The target is the ERV/ALR sulfhydryl oxidase domain of rat sulfhydryl oxidase 1, an enzyme that forms disulfide bonds. The site is a mostly helical surface that mixes hydrophobic and polar side chains.

Target sequence: SEPHFRGFPCSLWVLFHFLTVQAHRYSEAHPQEPADGQEVLQAMRSYVQSFFGCRDCANHFEQMAAASMHQVKSPSNAVLWLWTSHNRVNARLSGALSEDPQFPKVQW

The binder is an antibody Fv, starting from: VH: QITLKESGPTLVKPTQTLTLTCTFSGFSLANPEIAPSWIRQPPGKALEWLALILFNDFKGNNPSLKSRLTVTKDTSKNQVVLTMTNMDPVDTATYYCARGYIGLYFDYWGQGTLVTVSS VL: DIQMTQSPSSLSTSVGDRVTITCRASQGISNNLAWYQQKPGKAPKLLIYEATSLQSGVASRFSGSGSGTDFTFTISSLQPEDVATYFCQQYSSAHTTFGQGTKLEIK

Predicted starting complex, target first:
């Protein structure tokens, strides 16, 4: 496995976390603009559904999103939703005991 | 061995500011998968989540108490500090620090410290 | 906010009996539910996470079931050391909330 290939999922997580944190910061600086935290999360969901190469990973993310993303009501909640989702992905990879050592669990 | 210990005053007068420190052992505050948290329990009542802080300094607060709460961390000392302003007798409770994990359930708790707010 | 309603508020039963405590969420929380045991003067102890998963070091007589809005905590055979207050917690939303507790006593 190539180093750039292994880094691709880490780069995406970094971007996603950056986006939720920036949306939260924006909402704190503009308290008169109502925000529910859904814009960034729904964009992420659509991207993963449409373009993410690992279909098993994409289905798992969609499962988590379908179960609880609608309950996010603020940009602060969106940061925490993504944080918990990332942790759940890592826990799933650890508990599954990968049969392919060339695809290690997703790092933070 | 994972342990958490709360420290700070046990008696506070109304209007004063409460400062509590949680000292962690057995894991690092730099760990991105944990959420050090503060939770309180008034005598005979339900637990109430107060605040958390993540490795990247993101801070979550209970919305009903947001203006009164500040949470900070010192990774080198493995400590998290809660500050709560304008204390009132209704804030009398046992204050716990706890370790949030994965979905924000709390797998390790400190012993708690009873803070009484009275004249 | 998601409210958690526990039932019953208190329960008195005999050693060896099966104990059932329920928790209802005001809206769907999938499996994002934990159960805690709290003895007088002590911090809560995590027993069950993700509705059904037993925390390491917790006795096998404790179990959880349910998903969505209705959840059940069971002690298959009550032991004297199980006298405590039991709480559920939802963590589906960022503002996690706890049930009011069920006080369990032995007759």
């Amino acid at each position: 496995s190539e180093p750039h290939f292994r880094g691709f999922p880490c780069s995406l997580w970094v971007l996603f976390h950056f986006l939720t944190v920036q949306a939260h910061r924006y909402s704190e600086a503009h308290p008169q603009e109502p925000a529910d935290g859904q814009e960034v999360l729904q964009a992420m969901r659509s991207y993963v559904q449409s373009f993410f190469g690992c279909r098993d990973c994409a289905n798992h993310f969609e499962q988590m999103a379908a179960a609880s993303m609608h309950q996010v009501k603020s940009p602060s909640n969106a940061v925490l939703w993504l944080w918990t989702s990332h942790n759940r992905v890592n826990a799933r990879l650890s508990g599954a005991l990968s049969e392919d050592p060339q695809f290690p669990k997703v790092q933070w | 061995q994972i342990t958490l210990k709360e420290s700070g005053p046990t008696l506070v007068k109304p209007t004063q500011t409460l400062t509590l420190t949680c000292t962690f052992s057995g894991f690092s505050l730099a760990n991105p998968e944990i959420a050090p948290s503060w939770i309180r329990q008034p005598p005979g009542k339900a637990l109430e989540w107060l605040a958390l802080i993540l490795f990247n300094d993101f801070k979550g607060n209970n919305p009903s108490l947001k203006s009164r709460l500040t949470v900070t961390k010192d990774t080198s000392k493995n400590q998290v500090v809660l500050t709560m302003t304008n204390m009132d007798p209704v804030d009398t409770a046992t204050y716990y620090c706890a370790r949030g994990y994965i979905g924000l359930y709390f797998d390790y708790w400190g012993q708690g410290t009873l803070v009484t707010v009275s004249s | 906010d998601i409210q958690m309603t526990q039932s019953p508020s208190s329960l008195s039963t005999s050693v060896g009996d099966r104990v059932t405590i329920t928790c209802r969420a005001s809206q769907g929380i999938s499996n994002n539910l934990a159960w805690y045991q709290q003895k007088p003067g002590k911090a809560p102890k995590l027993l069950i996470y993700e509705a059904t998963s037993l925390q390491s070091g917790v006795a096998s007589r404790f179990s959880g079931s349910g998903s969505g809005t209705d959840f059940t905590f069971t002690i298959s055979s009550l032991q004297p050391e199980d006298v405590a207050t039991y709480f559920c917690q939802q963590y589906s939303s960022a503002h996690t909330t706890f049930g009011q507790g069920t006080k369990l006593e032995i007759k």

Binder residues carry H: or L: for the heavy or light chain, target residues have no prefix, and numbering is sequential along each chain. All structures and effects come from computational prediction, not measurement.

In the starting model, heavy CDR1 lies against Trp83, Asn87 and Trp108, heavy CDR2 covers the area around Val79, Leu80 and Trp83, and heavy CDR3 meets Trp83, Asn87 and Arg88. The light chain reaches Gln71, Asn77, Leu80 and Arg88.

Trial 1 changes H:Gly103 to Trp, and the binder is predicted to bind worse than the start. This CDR3 glycine only grazes Thr84 and Arg88. The indole rests on Arg88, but H:Ile102 loses that residue and H:Glu33 loses its hydrogen bond to Asn90, suggesting that so large a ring unsettles its neighbours.

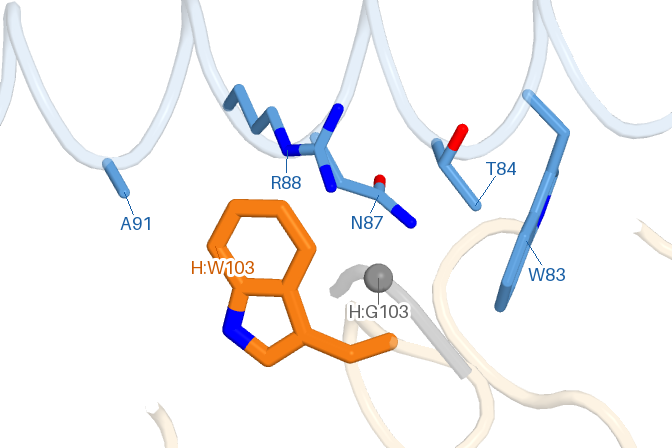
H:Gly103 to Trp near Thr84 and Arg88, with the old side chain gray, the new one orange and target residues blue. These views use one predicted model apiece and draw its polar contacts as dashes; the text follows the consensus of the predictions, so the two can differ.

Upon mutation of H:Pro32 to Val in trial 2, the complex is expected to form about as readily. Valine keeps both the backbone hydrogen bond to Trp83 and the packing against Trp108, so neither of these CDR1 contacts seems to need the proline ring.

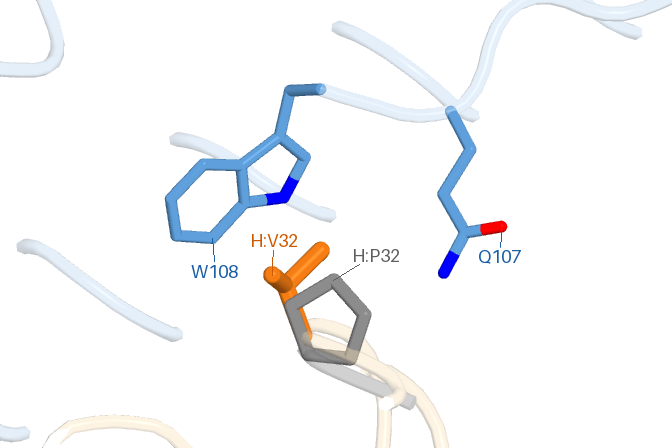
H:Pro32 to Val beside Gln107 and Trp108.

Trial 3 pairs H:Asn56 to Val with H:Ile102 to Ser, and computed affinity is on par with the start. Valine turns a faint CDR2 contact with Val21 into hydrophobic packing. Serine gives up the isoleucine's packing against Asn87 and Arg88 but retains the backbone hydrogen bond to Asn87. The two changes may each be neutral or may cancel.

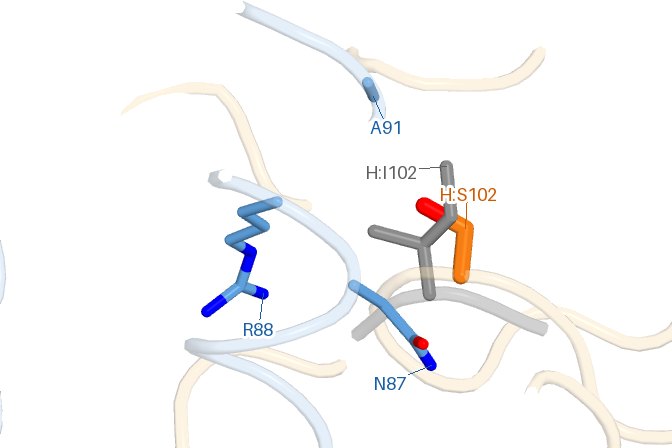
H:Ile102 to Ser beside Asn87, Arg88 and Ala91.

With H:Leu54 to Tyr in trial 4, predicted binding ends up far worse. The CDR2 leucine sits against Trp83. The variant cannot be placed reliably on the target, so its contacts are unknown, though a longer, rigid ring with a polar tip plausibly fails to fit the leucine's space.

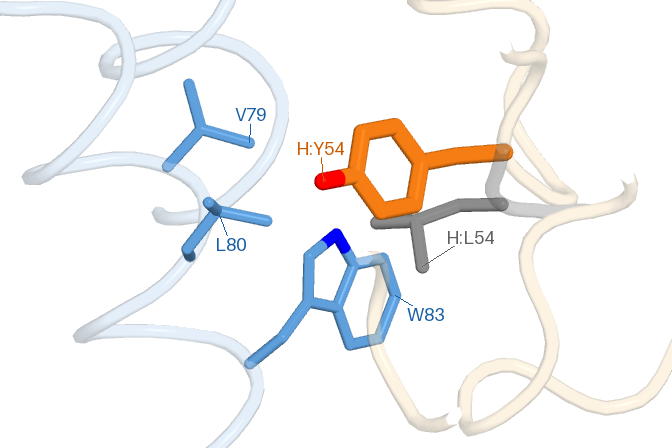
H:Leu54 to Tyr with Val79, Leu80 and Trp83.

After H:Pro32 to Trp in trial 5, the modelled complex forms about as readily as before. Tryptophan preserves the proline's contacts, spreads over His86, Asn87 and Asn90, and hydrogen bonds to Gln107. Other binder residues lose packing against Leu80, Asn87 and Arg88, which may offset the added surface.

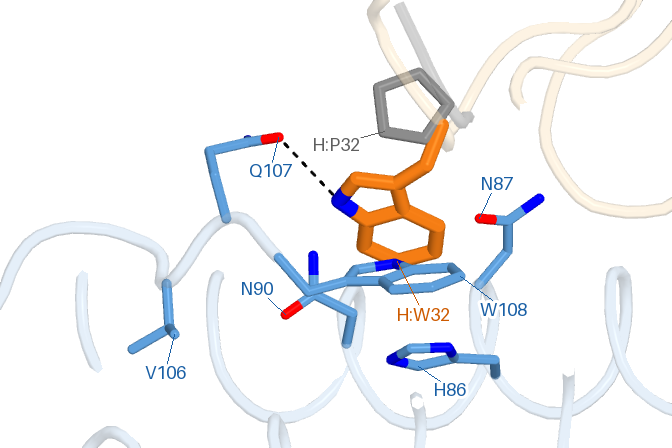
H:Pro32 to Trp among His86, Asn87, Asn90, Gln107 and Trp108.

Trial 6 combines H:Pro32 to Gln with H:Phe58 to Ser, and affinity declines in silico. Glutamine keeps the backbone bond to Trp83 while shifting from Trp108 toward Phe103 and Pro104. The CDR2 phenylalanine spans His24, Ser76, Val79 and Leu80, whereas serine merely brushes Val21 and Val79. Losing that ring is the likelier cause, although neither mutation is tested alone.

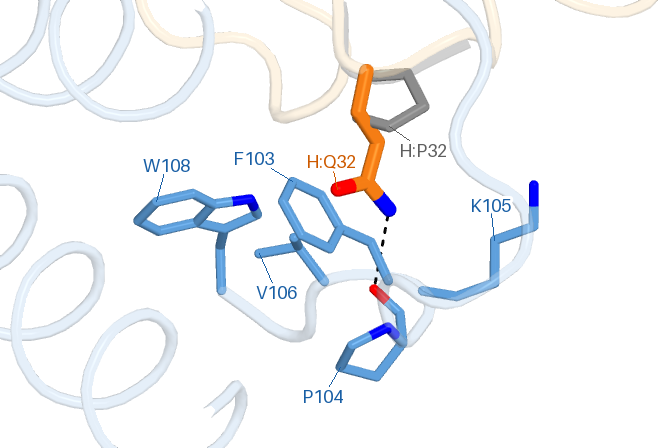
H:Pro32 to Gln near Phe103, Pro104 and Trp108.

Trial 7 changes H:Gly60 to Leu and H:Ile102 to Gly, and the binder is predicted to bind better. Leucine brings a CDR2 position with no stable contact just within reach of Ser76 and Leu80. Glycine sheds the packing against Asn87 and Arg88 but keeps the backbone bond to Asn87. These contacts do not readily explain the gain or assign it to either mutation. Both are carried forward in the best design so far.

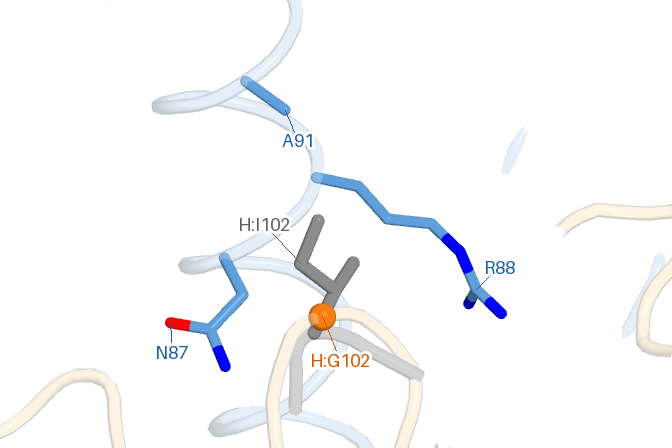
H:Ile102 to Gly beside Asn87, Arg88 and Ala91.

Upon mutation of H:Glu33 to Asn in trial 8, the complex is expected to form as readily as with the best design so far. The glutamate's hydrogen bonds to Asn90 and, through its backbone, to Asn87 give way to one between asparagine and Trp108. A negative charge appears unnecessary here.

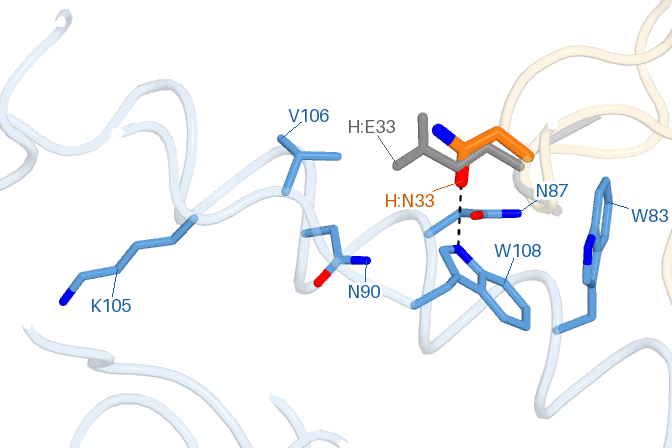
H:Glu33 to Asn near Asn87, Asn90 and Trp108.

Trial 9 joins H:Pro32 to Trp with H:Gly102 to Thr, and computed affinity falls. This time the tryptophan leaves Trp108 for Val14, His17, Gln102 and Phe103. Threonine adds packing against Asn87, but H:Glu33 loses its hydrogen bonds and H:Phe55 loses Trp108. Since the tryptophan alone is tolerated in the starting design, the cost may come from threonine, the pairing or the changed background.

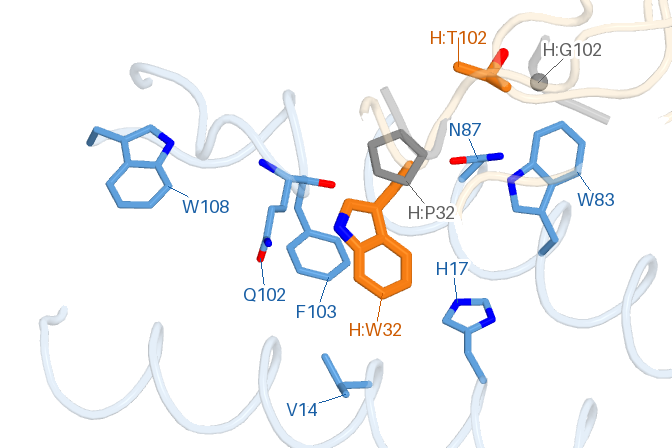
H:Pro32 to Trp and H:Gly102 to Thr with His17, Trp83, Asn87 and Phe103.

With H:Pro32 to Ser in trial 10, predicted binding ends up about the same. Serine holds on to Trp83 and Trp108 and adds hydrogen bonds to Gln107 and the Trp108 backbone. Such bonds may do little more than replace those the same groups make with water.

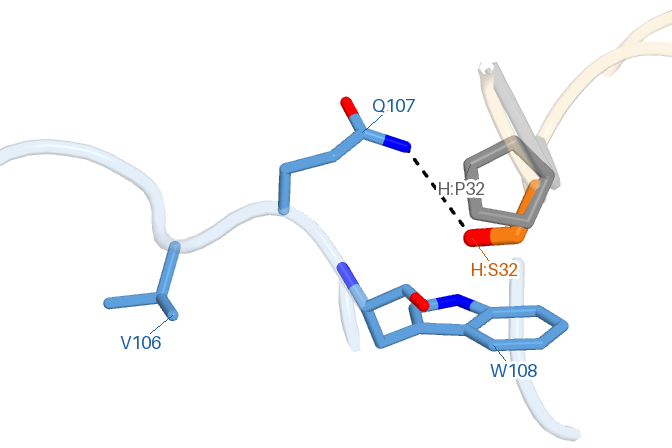
H:Pro32 to Ser beside Val106, Gln107 and Trp108.

After L:Asn32 to Ser in trial 11, the modelled complex forms as readily as before. Either side chain hydrogen bonds to Arg88 from light CDR1, so the smaller polar group seems an adequate substitute. New contacts from L:Ser93 to Gln71 and Trp81 bring no net benefit.

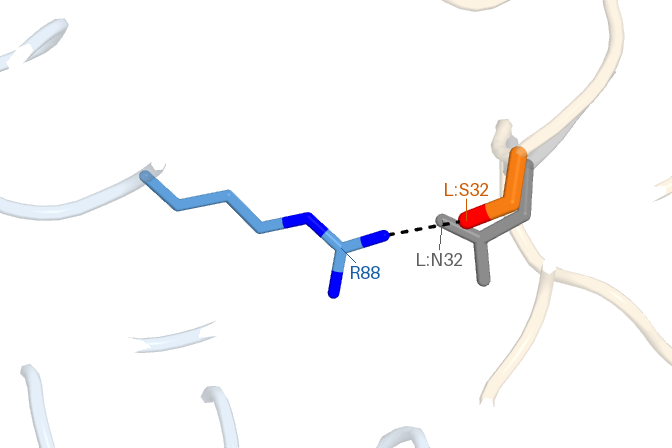
L:Asn32 to Ser next to Arg88.

Trial 12 changes L:Ser93 to Asp, and affinity improves slightly in silico. The light CDR3 serine has no lasting target contact, and aspartate only skims Asn77. Elsewhere, H:Leu104 gains Leu80, L:Ala94 gains Ser76, and H:Glu33 trades hydrogen bonds for packing, so the effect may be an indirect adjustment of fit. The mutation is kept.

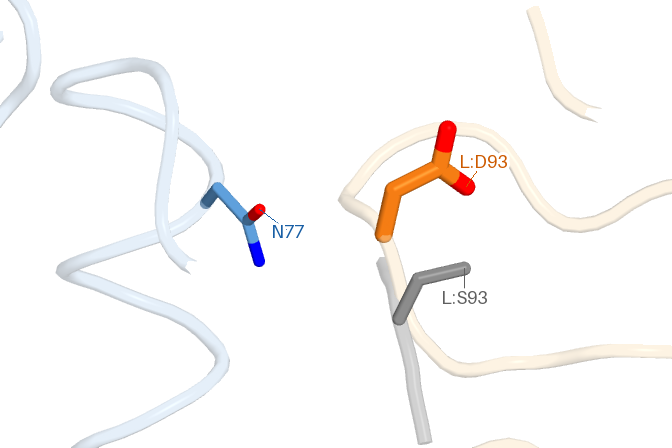
L:Ser93 to Asp next to Asn77.

Trial 13 makes H:Asn56 to Ile together with L:Ala94 to Ser, and the binder is predicted to bind slightly worse. Isoleucine settles against His17 and Val21, which asparagine hardly reaches. Serine replaces the alanine's packing with hydrogen bonds to Ser74, Ser76 and the Asn77 backbone. Meanwhile H:Leu52 and H:Leu54 lose Leu80 and H:Phe55 loses Trp83, hydrophobic losses that may outweigh the gains.

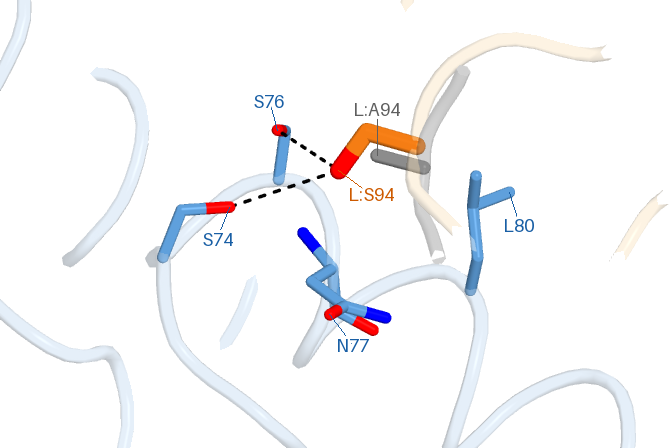
L:Ala94 to Ser among Ser74, Ser76, Asn77 and Leu80.

Upon mutation of H:Gly103 to His in trial 14, the complex is expected to form about as readily. Where glycine lightly touches Trp83 and Asn87, histidine leans on Thr84. The light chain gains hydrogen bonds but loses the salt bridge from L:Glu50 to Arg88. This ring seems easier to accommodate than tryptophan, though the two are tried in different backgrounds.

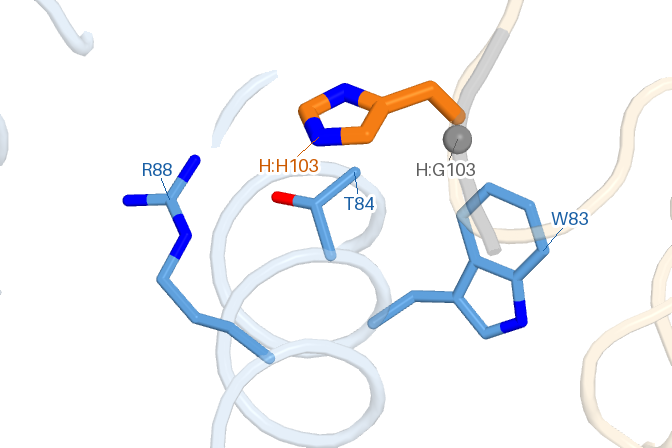
H:Gly103 to His near Trp83, Thr84 and Arg88.

Trial 15 combines H:Phe55 to Leu with H:Leu60 to Ser, and computed affinity drops below that of the best design so far. The phenylalanine bridges His17, Trp83 and Trp108, while its replacement finds no stable contact. Serine also loses the light touch on Ser76 and Leu80. The missing aromatic packing is a likely cause, but the two effects cannot be separated.

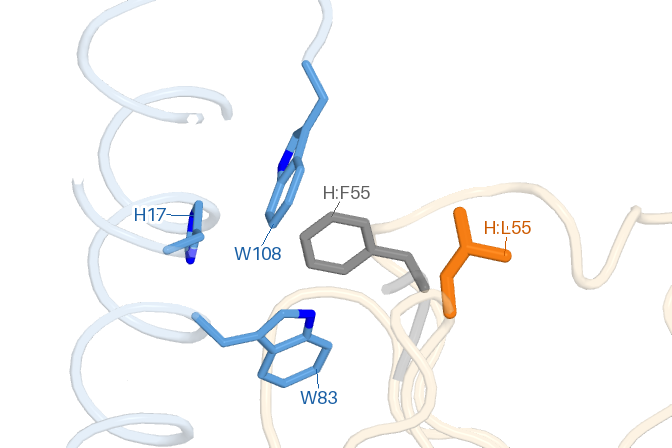
H:Phe55 to Leu with His17, Trp83 and Trp108.

With H:Glu33 to Arg in trial 16, predicted binding stays about level. The glutamate's packing against Asn87 and Trp108 becomes a set of glancing contacts with those residues, Trp83 and Asn90. Tolerance of a charge reversal supports the view that charge matters little at this position.

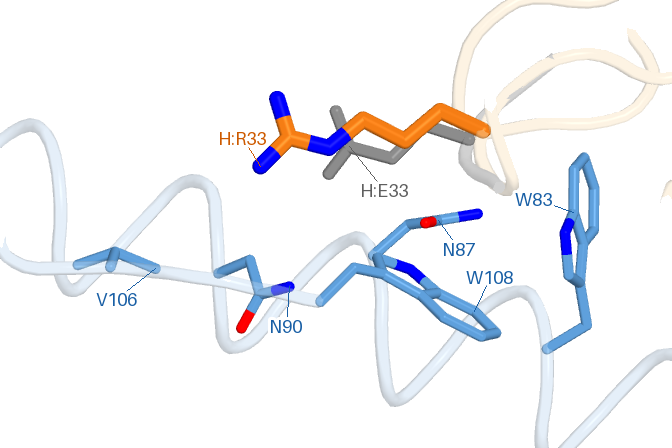
H:Glu33 to Arg near Trp83, Asn87, Asn90 and Trp108.

After H:Gly100 to Met in trial 17, the modelled complex forms more readily. This CDR3 glycine makes no consistent contact, whereas methionine lies against Trp83. H:Leu104 also gains Thr84, and H:Glu33 recovers its hydrogen bond to Asn90. A flexible hydrophobic side chain probably fills spare room beside the indole without displacing its other partners. The mutation is carried forward.

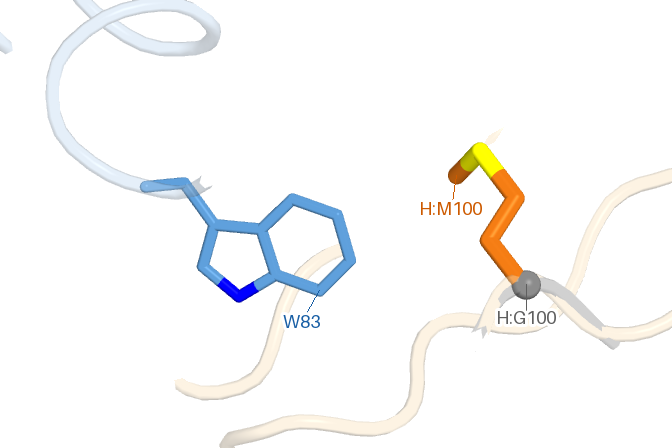
H:Gly100 to Met next to Trp83.

Trial 18 pairs H:Asn56 to His with L:Ala94 to Leu, and affinity declines in silico. Histidine makes fuller contact with His17 and Val21, while leucine meets the same Ser76 and Asn77 as alanine. Heavy CDR1 loses its packing against Trp108, and H:Leu54 loses Leu80. Extra bulk at either position may shift the binder on the site.

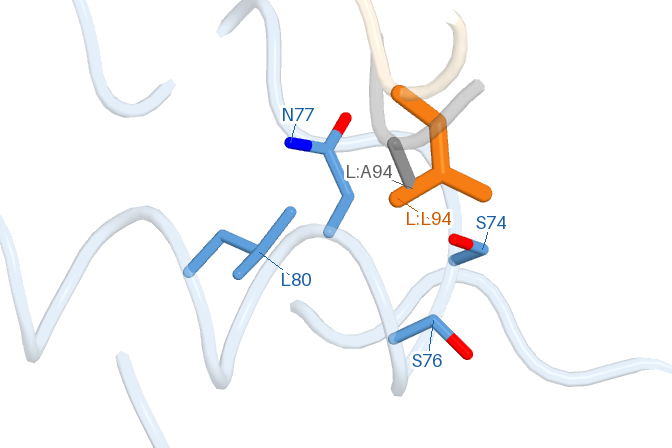
L:Ala94 to Leu among Ser74, Ser76, Asn77 and Leu80.

The best design of the series is that of trial 17, which carries H:Gly60 to Leu, H:Gly100 to Met, H:Ile102 to Gly and L:Ser93 to Asp. It is predicted to bind far better than the start, and its interface is modelled with confidence.

Final sequence: VH: QITLKESGPTLVKPTQTLTLTCTFSGFSLANPEIAPSWIRQPPGKALEWLALILFNDFKLNNPSLKSRLTVTKDTSKNQVVLTMTNMDPVDTATYYCARMYGGLYFDYWGQGTLVTVSS VL: DIQMTQSPSSLSTSVGDRVTITCRASQGISNNLAWYQQKPGKAPKLLIYEATSLQSGVASRFSGSGSGTDFTFTISSLQPEDVATYFCQQYSDAHTTFGQGTKLEIK

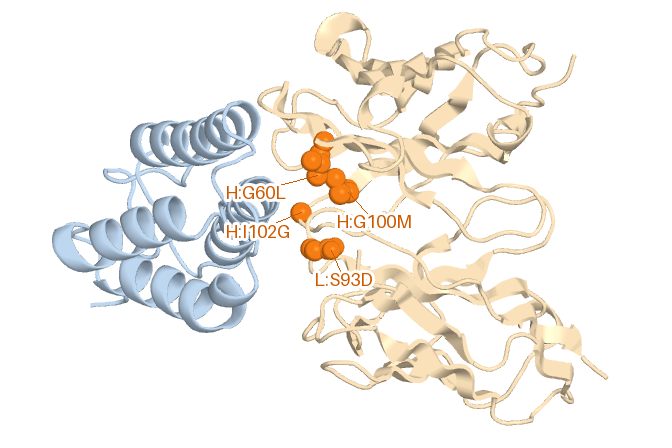
The final complex, with the target pale blue, the binder pale orange and side chains that differ from the start as orange spheres.

The predictions favor close hydrophobic packing around Leu80 and Trp83, supplied by H:Ala35, H:Leu52, H:Leu54, H:Met100 and H:Leu104. They also appear to favor aromatic rings at H:Phe55, between His17, Trp83 and Trp108, and at H:Phe58, against Val21, His24, Ser76 and Val79, although that evidence comes from paired mutations. H:Leu60 and H:Gly102 are favored together, and L:Asp93 slightly. Around this core, the final model has a backbone hydrogen bond from H:Gly102 to Asn87 and salt bridges from H:Lys66 to Glu28 and L:Glu50 to Arg88.

H:Pro32, H:Glu33 and L:Asn32 accept the single substitutions tried, with no predicted gain. The predictions disfavor tyrosine in place of H:Leu54 most strongly, and also tryptophan at H:Gly103 and the joint replacement of H:Asn56 and L:Ala94 with larger residues. Overall, they favor filling space beside Trp83 while preserving the existing packing, over adding hydrogen bonds or bulk at the rim.